Scientist: The target is an EthD domain-containing protein from Nocardioides: MFTVTFVLHEKSGSDRSEALQYWRTTHADVVRRVPGVAHYVQQHALGAPEGEPPFLGVASLSFADEAAFGVAAGSEEFAAAVADVANFADADRLPTAFTEDVVIVG

The starting nanobody, numbered sequentially along its chain, is: EVQLVESGGGQVETGGSLRLSCQASGSILKLLLMAWFRQRPGKEREFVATIIGEGSLTTYGSSVKGRFTISRDNAKSTVYLQMNSLKPEDTAVYYCYALGLRSRSWGQGTQVTVSS

Here is the predicted structure of the unmutated complex.
């Protein structure tokens, strides 16, 4: 599996509950259209030990291999998914990395 | 919206090398990714290589991995595709692609022809 992971941050002046609801519903539907996604996970930040959570959440998209990711990356559907982030999260703070799952306890 | 112009295409013999360039009309620092795609005669456009962020992460299509290298020069707003060990199957129009958070762009393409 080839995975790309995004750390999403709160948009200034937005309601966190509304942003998370949009992400899990409207944005999820946009991501479902991306070709070749084998696995898509949203990790919603529910709180922090003190103050507000340091991020809105983490999204992971997995593809069968690098080539499948490359096809998706050039698609209108992926571009639409990236553009849709601005509707619920801070598009200027979107740290991105390739990741792999290392399962220690299943 | 960033405008992209490809160059460096041409004719080369099997086993040869070419380096493609993609000049962007503005800064490429804030783009999510840049990529190369190609369209072989009678085929749909296919993925070749991607460079993500400020140039630290790259991916390749299976048919070109180990032979092609994508790189970028942020100061020149340019992305490169170094193509080595070329085969007749690499004959195609090569397109540069850029994806930002608010827009996406395709270049007009540059022809690469690999003769037997």
């Amino acid at each position: 599996m080839f995975t790309v992971t995004f750390v999403l941050h709160e948009k200034s002046g937005s309601d966190r509950s509304e942003a998370l609801q949009y992400w899990r519903t409207t944005h999820a539907d946009v991501v479902r259209r991306v070709p070749g996604v084998a696995h898509y996970v949203q990790q919603h930040a529910l709180g922090a030990p003190e103050g507000e959570p340091p991020f809105l959440g983490v999204a992971s998209l997995s593809f069968a291999d690098e080539a499948a990711f490359g096809v998706a990356a050039g698609s209108e559907e992926f571009a639409a998914a990236v553009a849709d982030v601005a509707n619920f999260a801070d598009a200027d703070r979107l740290p991105t990395a390739f990741t792999e799952d290392v399962v220690i306890v299943g | 919206e960033v405008q992209l112009v490809e160059s460096g295409g041409g004719q080369v013999e099997t086993g040869g090398s070419l380096r493609l360039s993609c000049q962007a009309s503005g800064s490429i620092l804030k783009l999510l990714l840049m990529a190369w795609f190609r369209q072989r005669p009678g085929k749909e456009r296919e993925f070749v290589a991607t460079i993500i962020g400020e140039g630290s992460l790259t991916t390749y299509g299976s048919s070109v991995k180990g032979r092609f290298t994508i790189s970028r020069d942020n100061a020149k707003s340019t992305v490169y595709l170094q193509m080595n060990s070329l085969k007749p199957e690499d004959t195609a129009v090569y397109y540069c692609y850029a994806l930002g958070l608010r827009s996406r762009s395709w270049g007009q393409g540059t022809q690469v022809t690999v003769s037997s």

All structures and changes in binding here are computed, not measured.

What happens with L33V, Y97L and R104Y in the binder?

Colleague: Predicted affinity falls. Originally, Y97 hydrogen-bonds to the target's A73 backbone, R104 forms a salt bridge with target E76, and L33 grazes A73. The mutant cannot be placed reliably. Losing both polar links may matter, but the edits' effects are inseparable.

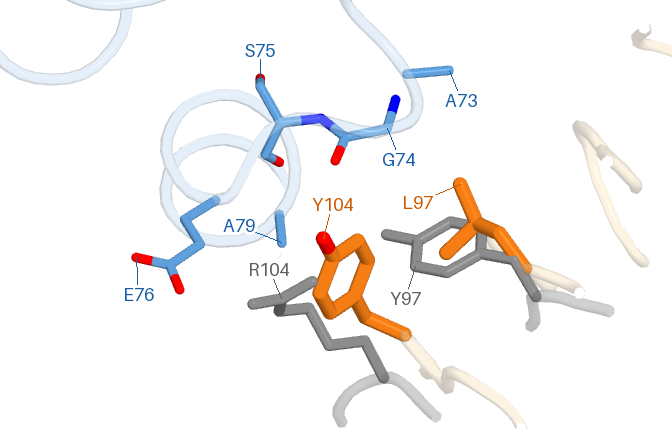
Binder edits R104Y and Y97L near target A73, G74 and E76, with old side chains gray, new ones orange and target residues blue. Dashes in these pictures mark polar contacts in a single prediction; the text counts only contacts that most of the models share.

Scientist: What about T59Y in CDR2?

Colleague: It is computed to be unfavorable. T59 rests against target F2 and E66. Tyrosine may fit poorly in these surroundings, though there is no dependable pose to confirm that.

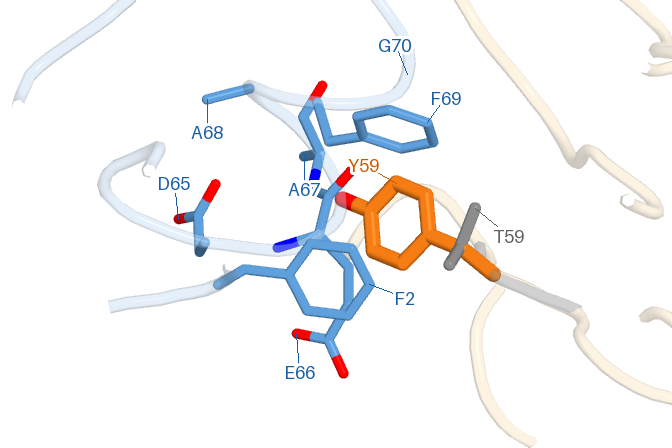
T59Y overlaid on the earlier pose, near target F2, E66 and F69.

Scientist: And Y97G, L99R and L101G, all in CDR3?

Colleague: Predicted affinity falls sharply. The original side chains cover target A73, G74, F78, A79 and A91. No convincing complex emerges, plausibly because the glycines remove packing while arginine brings charge to a nonpolar patch.

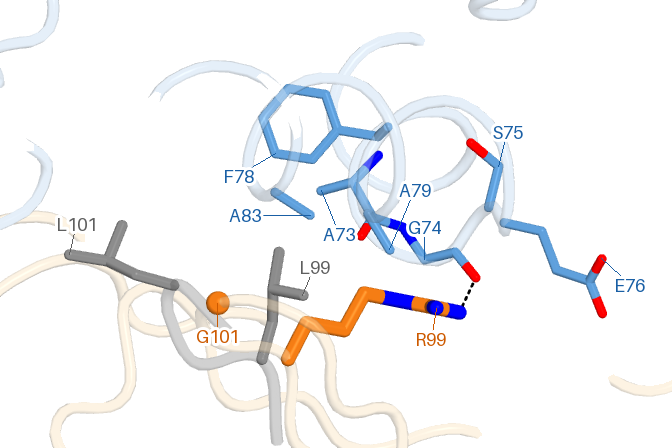
L99R and L101G with target F78, A79 and A83.

Scientist: How does L101D do alone?

Colleague: It scores about level with the start, which remains the current lead. Leucine's contact with target A91 gives way to a negative charge near target D92. That looks repulsive, so the contacts don't explain the tolerance.

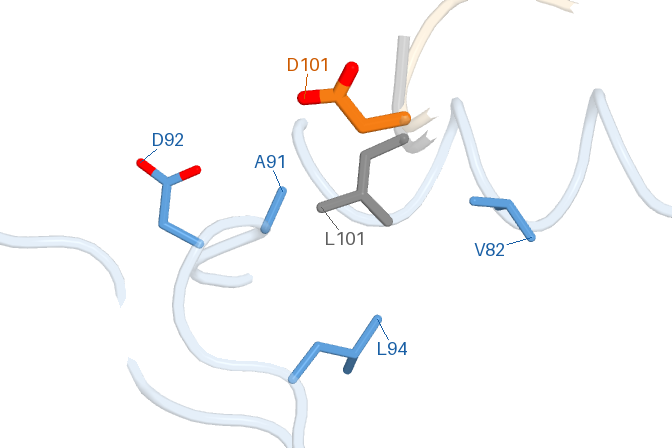
L101D beside target A91, D92 and L94.

Scientist: Suppose L57I comes with L99Y?

Colleague: The pair is computed to be strongly unfavorable. L57 normally touches target F98, and L99 meets target F78 and A79. Altered branching or a bulky ring could spoil the fit, but the mutant's placement is uncertain.

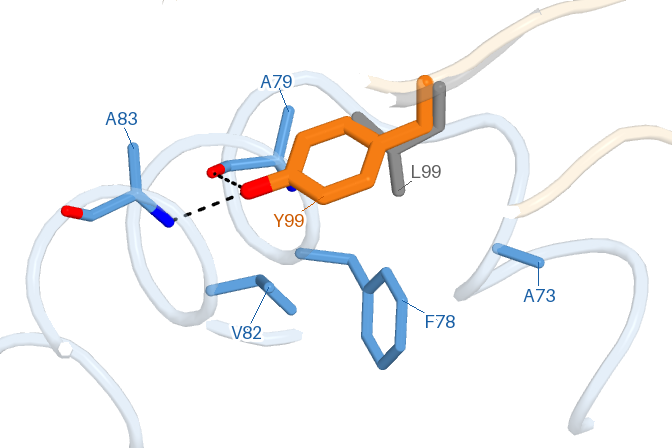
L99Y near target F78, A79 and V82.

Scientist: What does L32M do in CDR1?

Colleague: Predicted affinity is essentially unchanged, so leucine stays. Flexible methionine keeps the contact with target V82 and also reaches F6, without evident benefit.

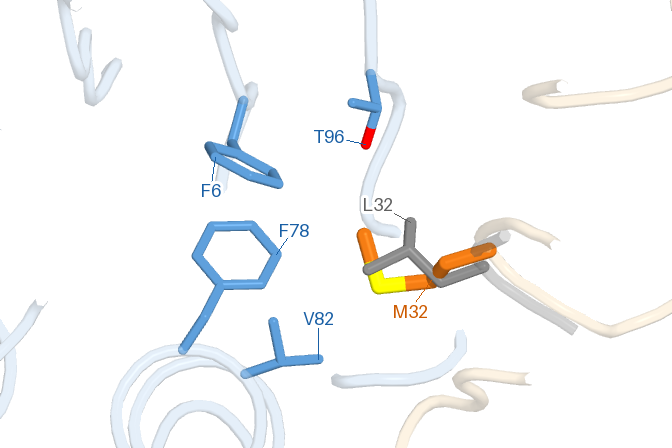
L32M with target F6 and V82.

Scientist: How about I52T with L57Y in CDR2?

Colleague: Predicted affinity rises, and this mutant becomes the current lead. Both positions still touch target F98, although 52 loses target F69. Y57 adds packing against target F2 and a hydrogen bond to E66. Its ring and hydroxyl seem suited to this mixed aromatic and acidic patch, but T52 could also contribute.

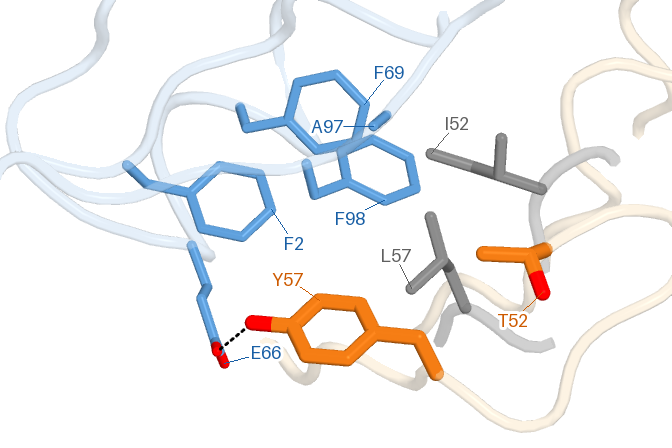
L57Y and I52T among target F2, E66, F69 and F98.

Scientist: From there, what about T52M and R102Y?

Colleague: That mutant scores below the current lead. M52 regains target F69, and Y102 lies against target A91, which arginine only brushed. Meanwhile, binder F47 loses target A67, so the added packing may come at a cost elsewhere.

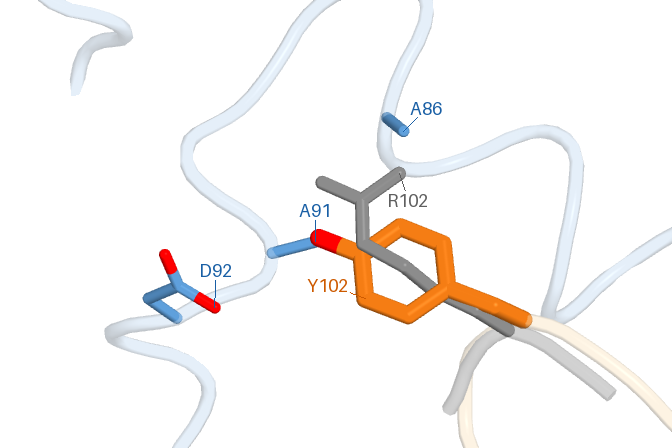
R102Y near target A86, A91 and D92.

Scientist: And L101R?

Colleague: It is computed to be favorable and is carried forward. In the preceding lead, L101 lies against target L94. Arginine preserves that contact and adds a hydrogen bond to the L94 backbone, which probably outweighs binder R104's lost packing against target E76.

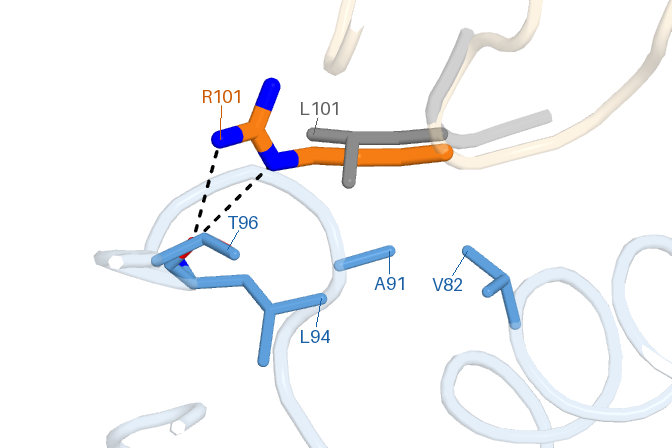
L101R beside target L94 and T96.

Scientist: What does Y97L do by itself?

Colleague: Predicted affinity falls steeply. Tyrosine lies across target A73 and G74 and hydrogen-bonds to the A73 backbone. Leucine, shorter and without a hydroxyl, hardly reaches either. This single edit suggests that Y97 is an anchor.

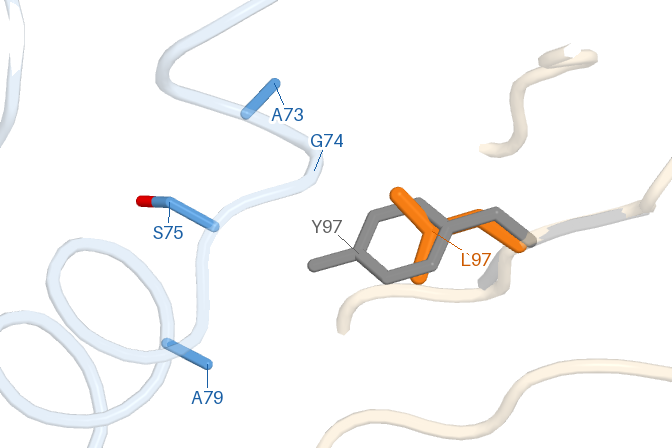
Y97L next to target A73 and G74.

Scientist: What comes of L32Q, Y57K and G100R?

Colleague: They are computed to be highly unfavorable. In the current lead, L32 meets target V82 and T96, Y57 engages target F2, E66 and F98, and G100 skims V82. Losing the ring or crowding position 100 might be responsible, but no trustworthy pose settles it.

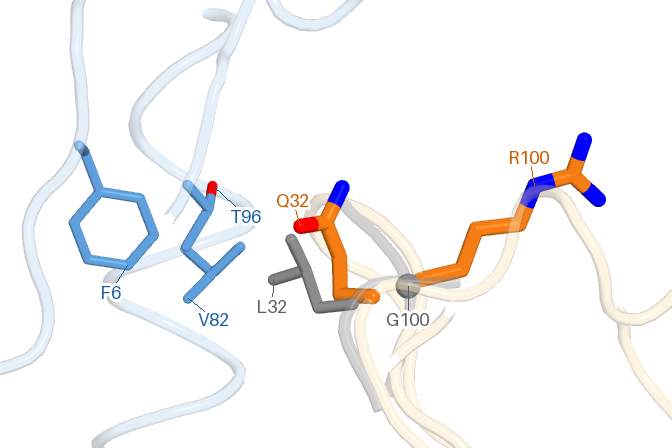
L32Q and G100R overlaid on the earlier pose, with target F6, V82 and T96.

Scientist: And L33D, R101Y and R102F?

Colleague: The mutant scores far below the current lead. There, L33 contacts target F69, R101 bonds to the target's L94 backbone, and R102 pairs with target D92. The new arrangement is unresolved, though putting a charge beside phenylalanine and removing both arginines could each hurt.

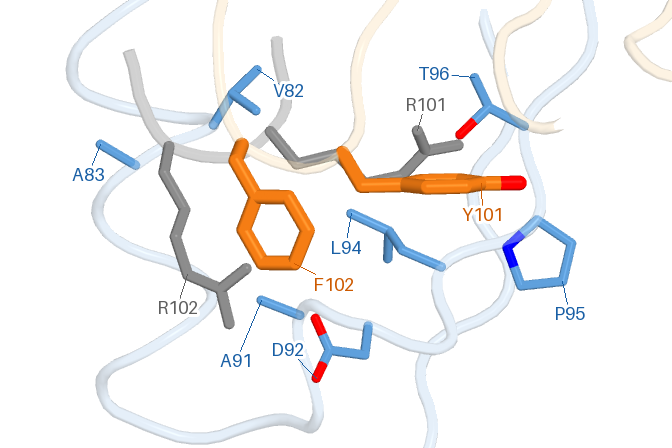
R101Y and R102F near target A91, D92 and L94.

Scientist: What if the only edit is R101I?

Colleague: Predicted affinity falls. Isoleucine settles against target V82 and A91, with a backbone-to-backbone hydrogen bond to A83, and binder R104 regains its packing against target E76. These apparently fail to replace arginine's hold on target L94.

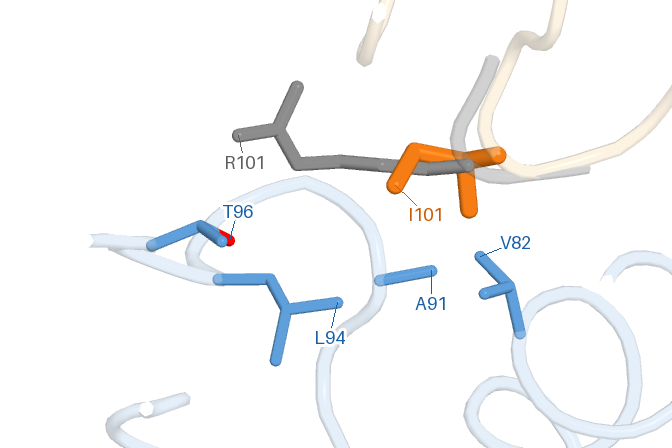
R101I with target V82, A91 and L94.

Scientist: How does L33I fare?

Colleague: It is computed to be about neutral and is not kept. Isoleucine gives up target F69 and only skirts A73 and F98, suggesting that this particular contact contributes little.

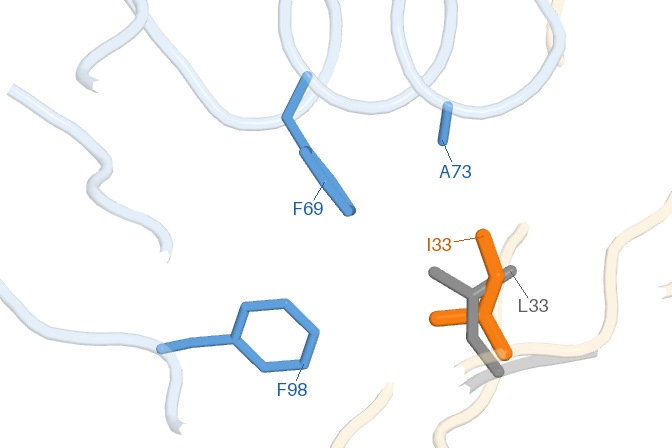
L33I near target F69, A73 and F98.

Scientist: What about L32I, T52S and T59F together?

Colleague: This mutant scores above the current lead and replaces it. At 59, phenylalanine keeps target E66 and trades F2 for F69. S52 still meets target F98, I32 largely withdraws from target V82 and T96, and binder R101 gains a hydrogen bond to T96. The aromatic contact and new bond may help, though no edit is isolated. Tyrosine's earlier result at 59 could reflect its hydroxyl or its different neighbors.

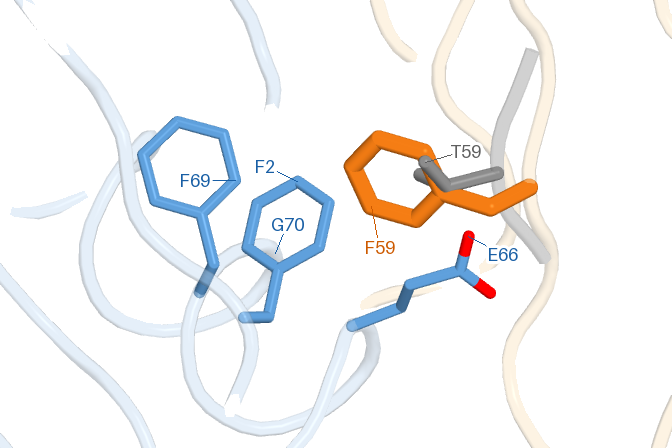
T59F among target F2, E66 and F69.

Scientist: And L99H?

Colleague: Predicted affinity falls a long way. Leucine sits against target F78 and A79, while the histidine mutant has no clear bound arrangement. A polar ring probably suits this hydrophobic patch poorly, consistent with the combinations containing arginine or tyrosine here.

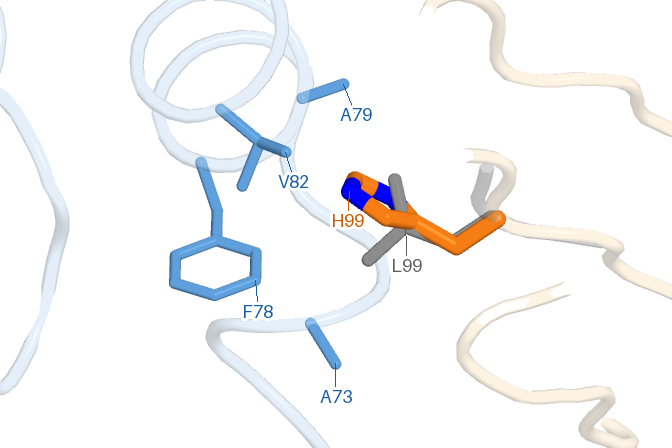
L99H overlaid on the earlier pose, beside target F78 and A79.

Scientist: What follows from F59T, R101K and R104E?

Colleague: The combination is computed to be very unfavorable. T59 exchanges target F69 for F2, and K101 loses the hydrogen bonds to target L94 and T96. E104 still touches target A79 but, being acidic, cannot form the salt bridge to E76. The binder also shifts, and its S52 leaves target F98, so the cost may be shared.

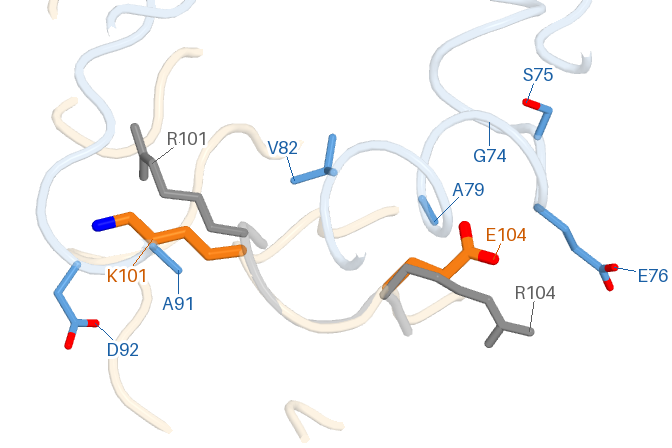
R101K and R104E with target E76, A79, A91 and D92.

Scientist: And I32F, Y57L and F59T?

Colleague: This mutant scores far below the current lead. F32 reaches target F6, F78 and T96, but L57 retains only target F98, and T59 loses target F69. Binder R101 leaves target L94 and bonds to the A91 backbone, while binder S52 loses F98. Extra packing from F32, and from binder R104 against target E76, seems insufficient to compensate.

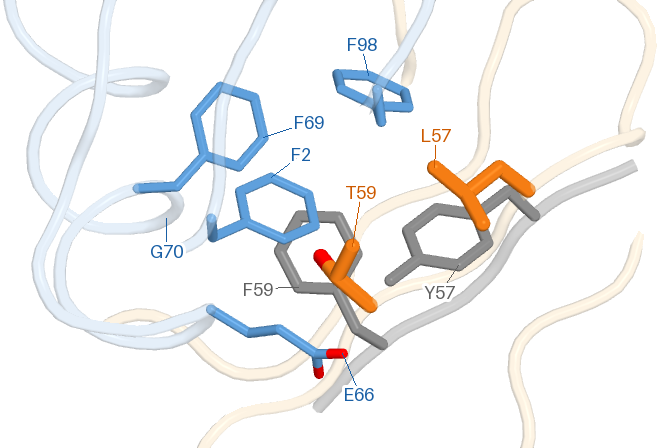
F59T and Y57L near target F2, E66, F69 and F98.

Scientist: Which design is best overall?

Colleague: The one carrying L32I, I52S, L57Y, T59F and L101R, whose predicted affinity is far above the start's and whose interface is modelled with confidence: EVQLVESGGGQVETGGSLRLSCQASGSILKLILMAWFRQRPGKEREFVATISGEGSYTFYGSSVKGRFTISRDNAKSTVYLQMNSLKPEDTAVYYCYALGRRSRSWGQGTQVTVSS

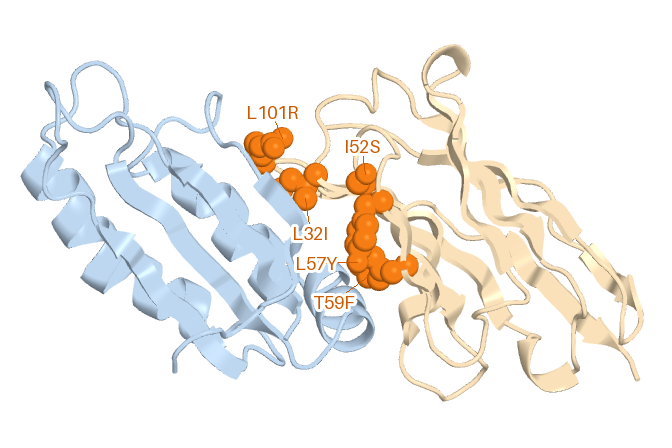
The whole final complex, with the target pale blue, the binder pale orange and side chains that differ from the start as orange spheres.

Scientist: So what does this target want from a binder?

Colleague: The predictions favor side chains that both pack and hydrogen-bond: tyrosine at 97 against target A73 and G74, arginine at 101 reaching target L94 and T96, and tyrosine at 57 spanning target F2, E66 and F98. They also favor leucine at 99 against target F78 and A79.

Support for binder Y57 comes only from combined edits. The same holds for phenylalanine at 59 beside target F69, a small residue at 52, and arginines at 102 and 104 facing target D92 and E76. Positions 32 and 33 tolerate conservative hydrophobic swaps.

The predictions argue against shortening binder Y97, putting polar or bulky residues at 99, or replacing R101 with isoleucine. Extra hydrophobic contact is no guarantee of higher predicted affinity, especially when it costs existing hydrogen bonds.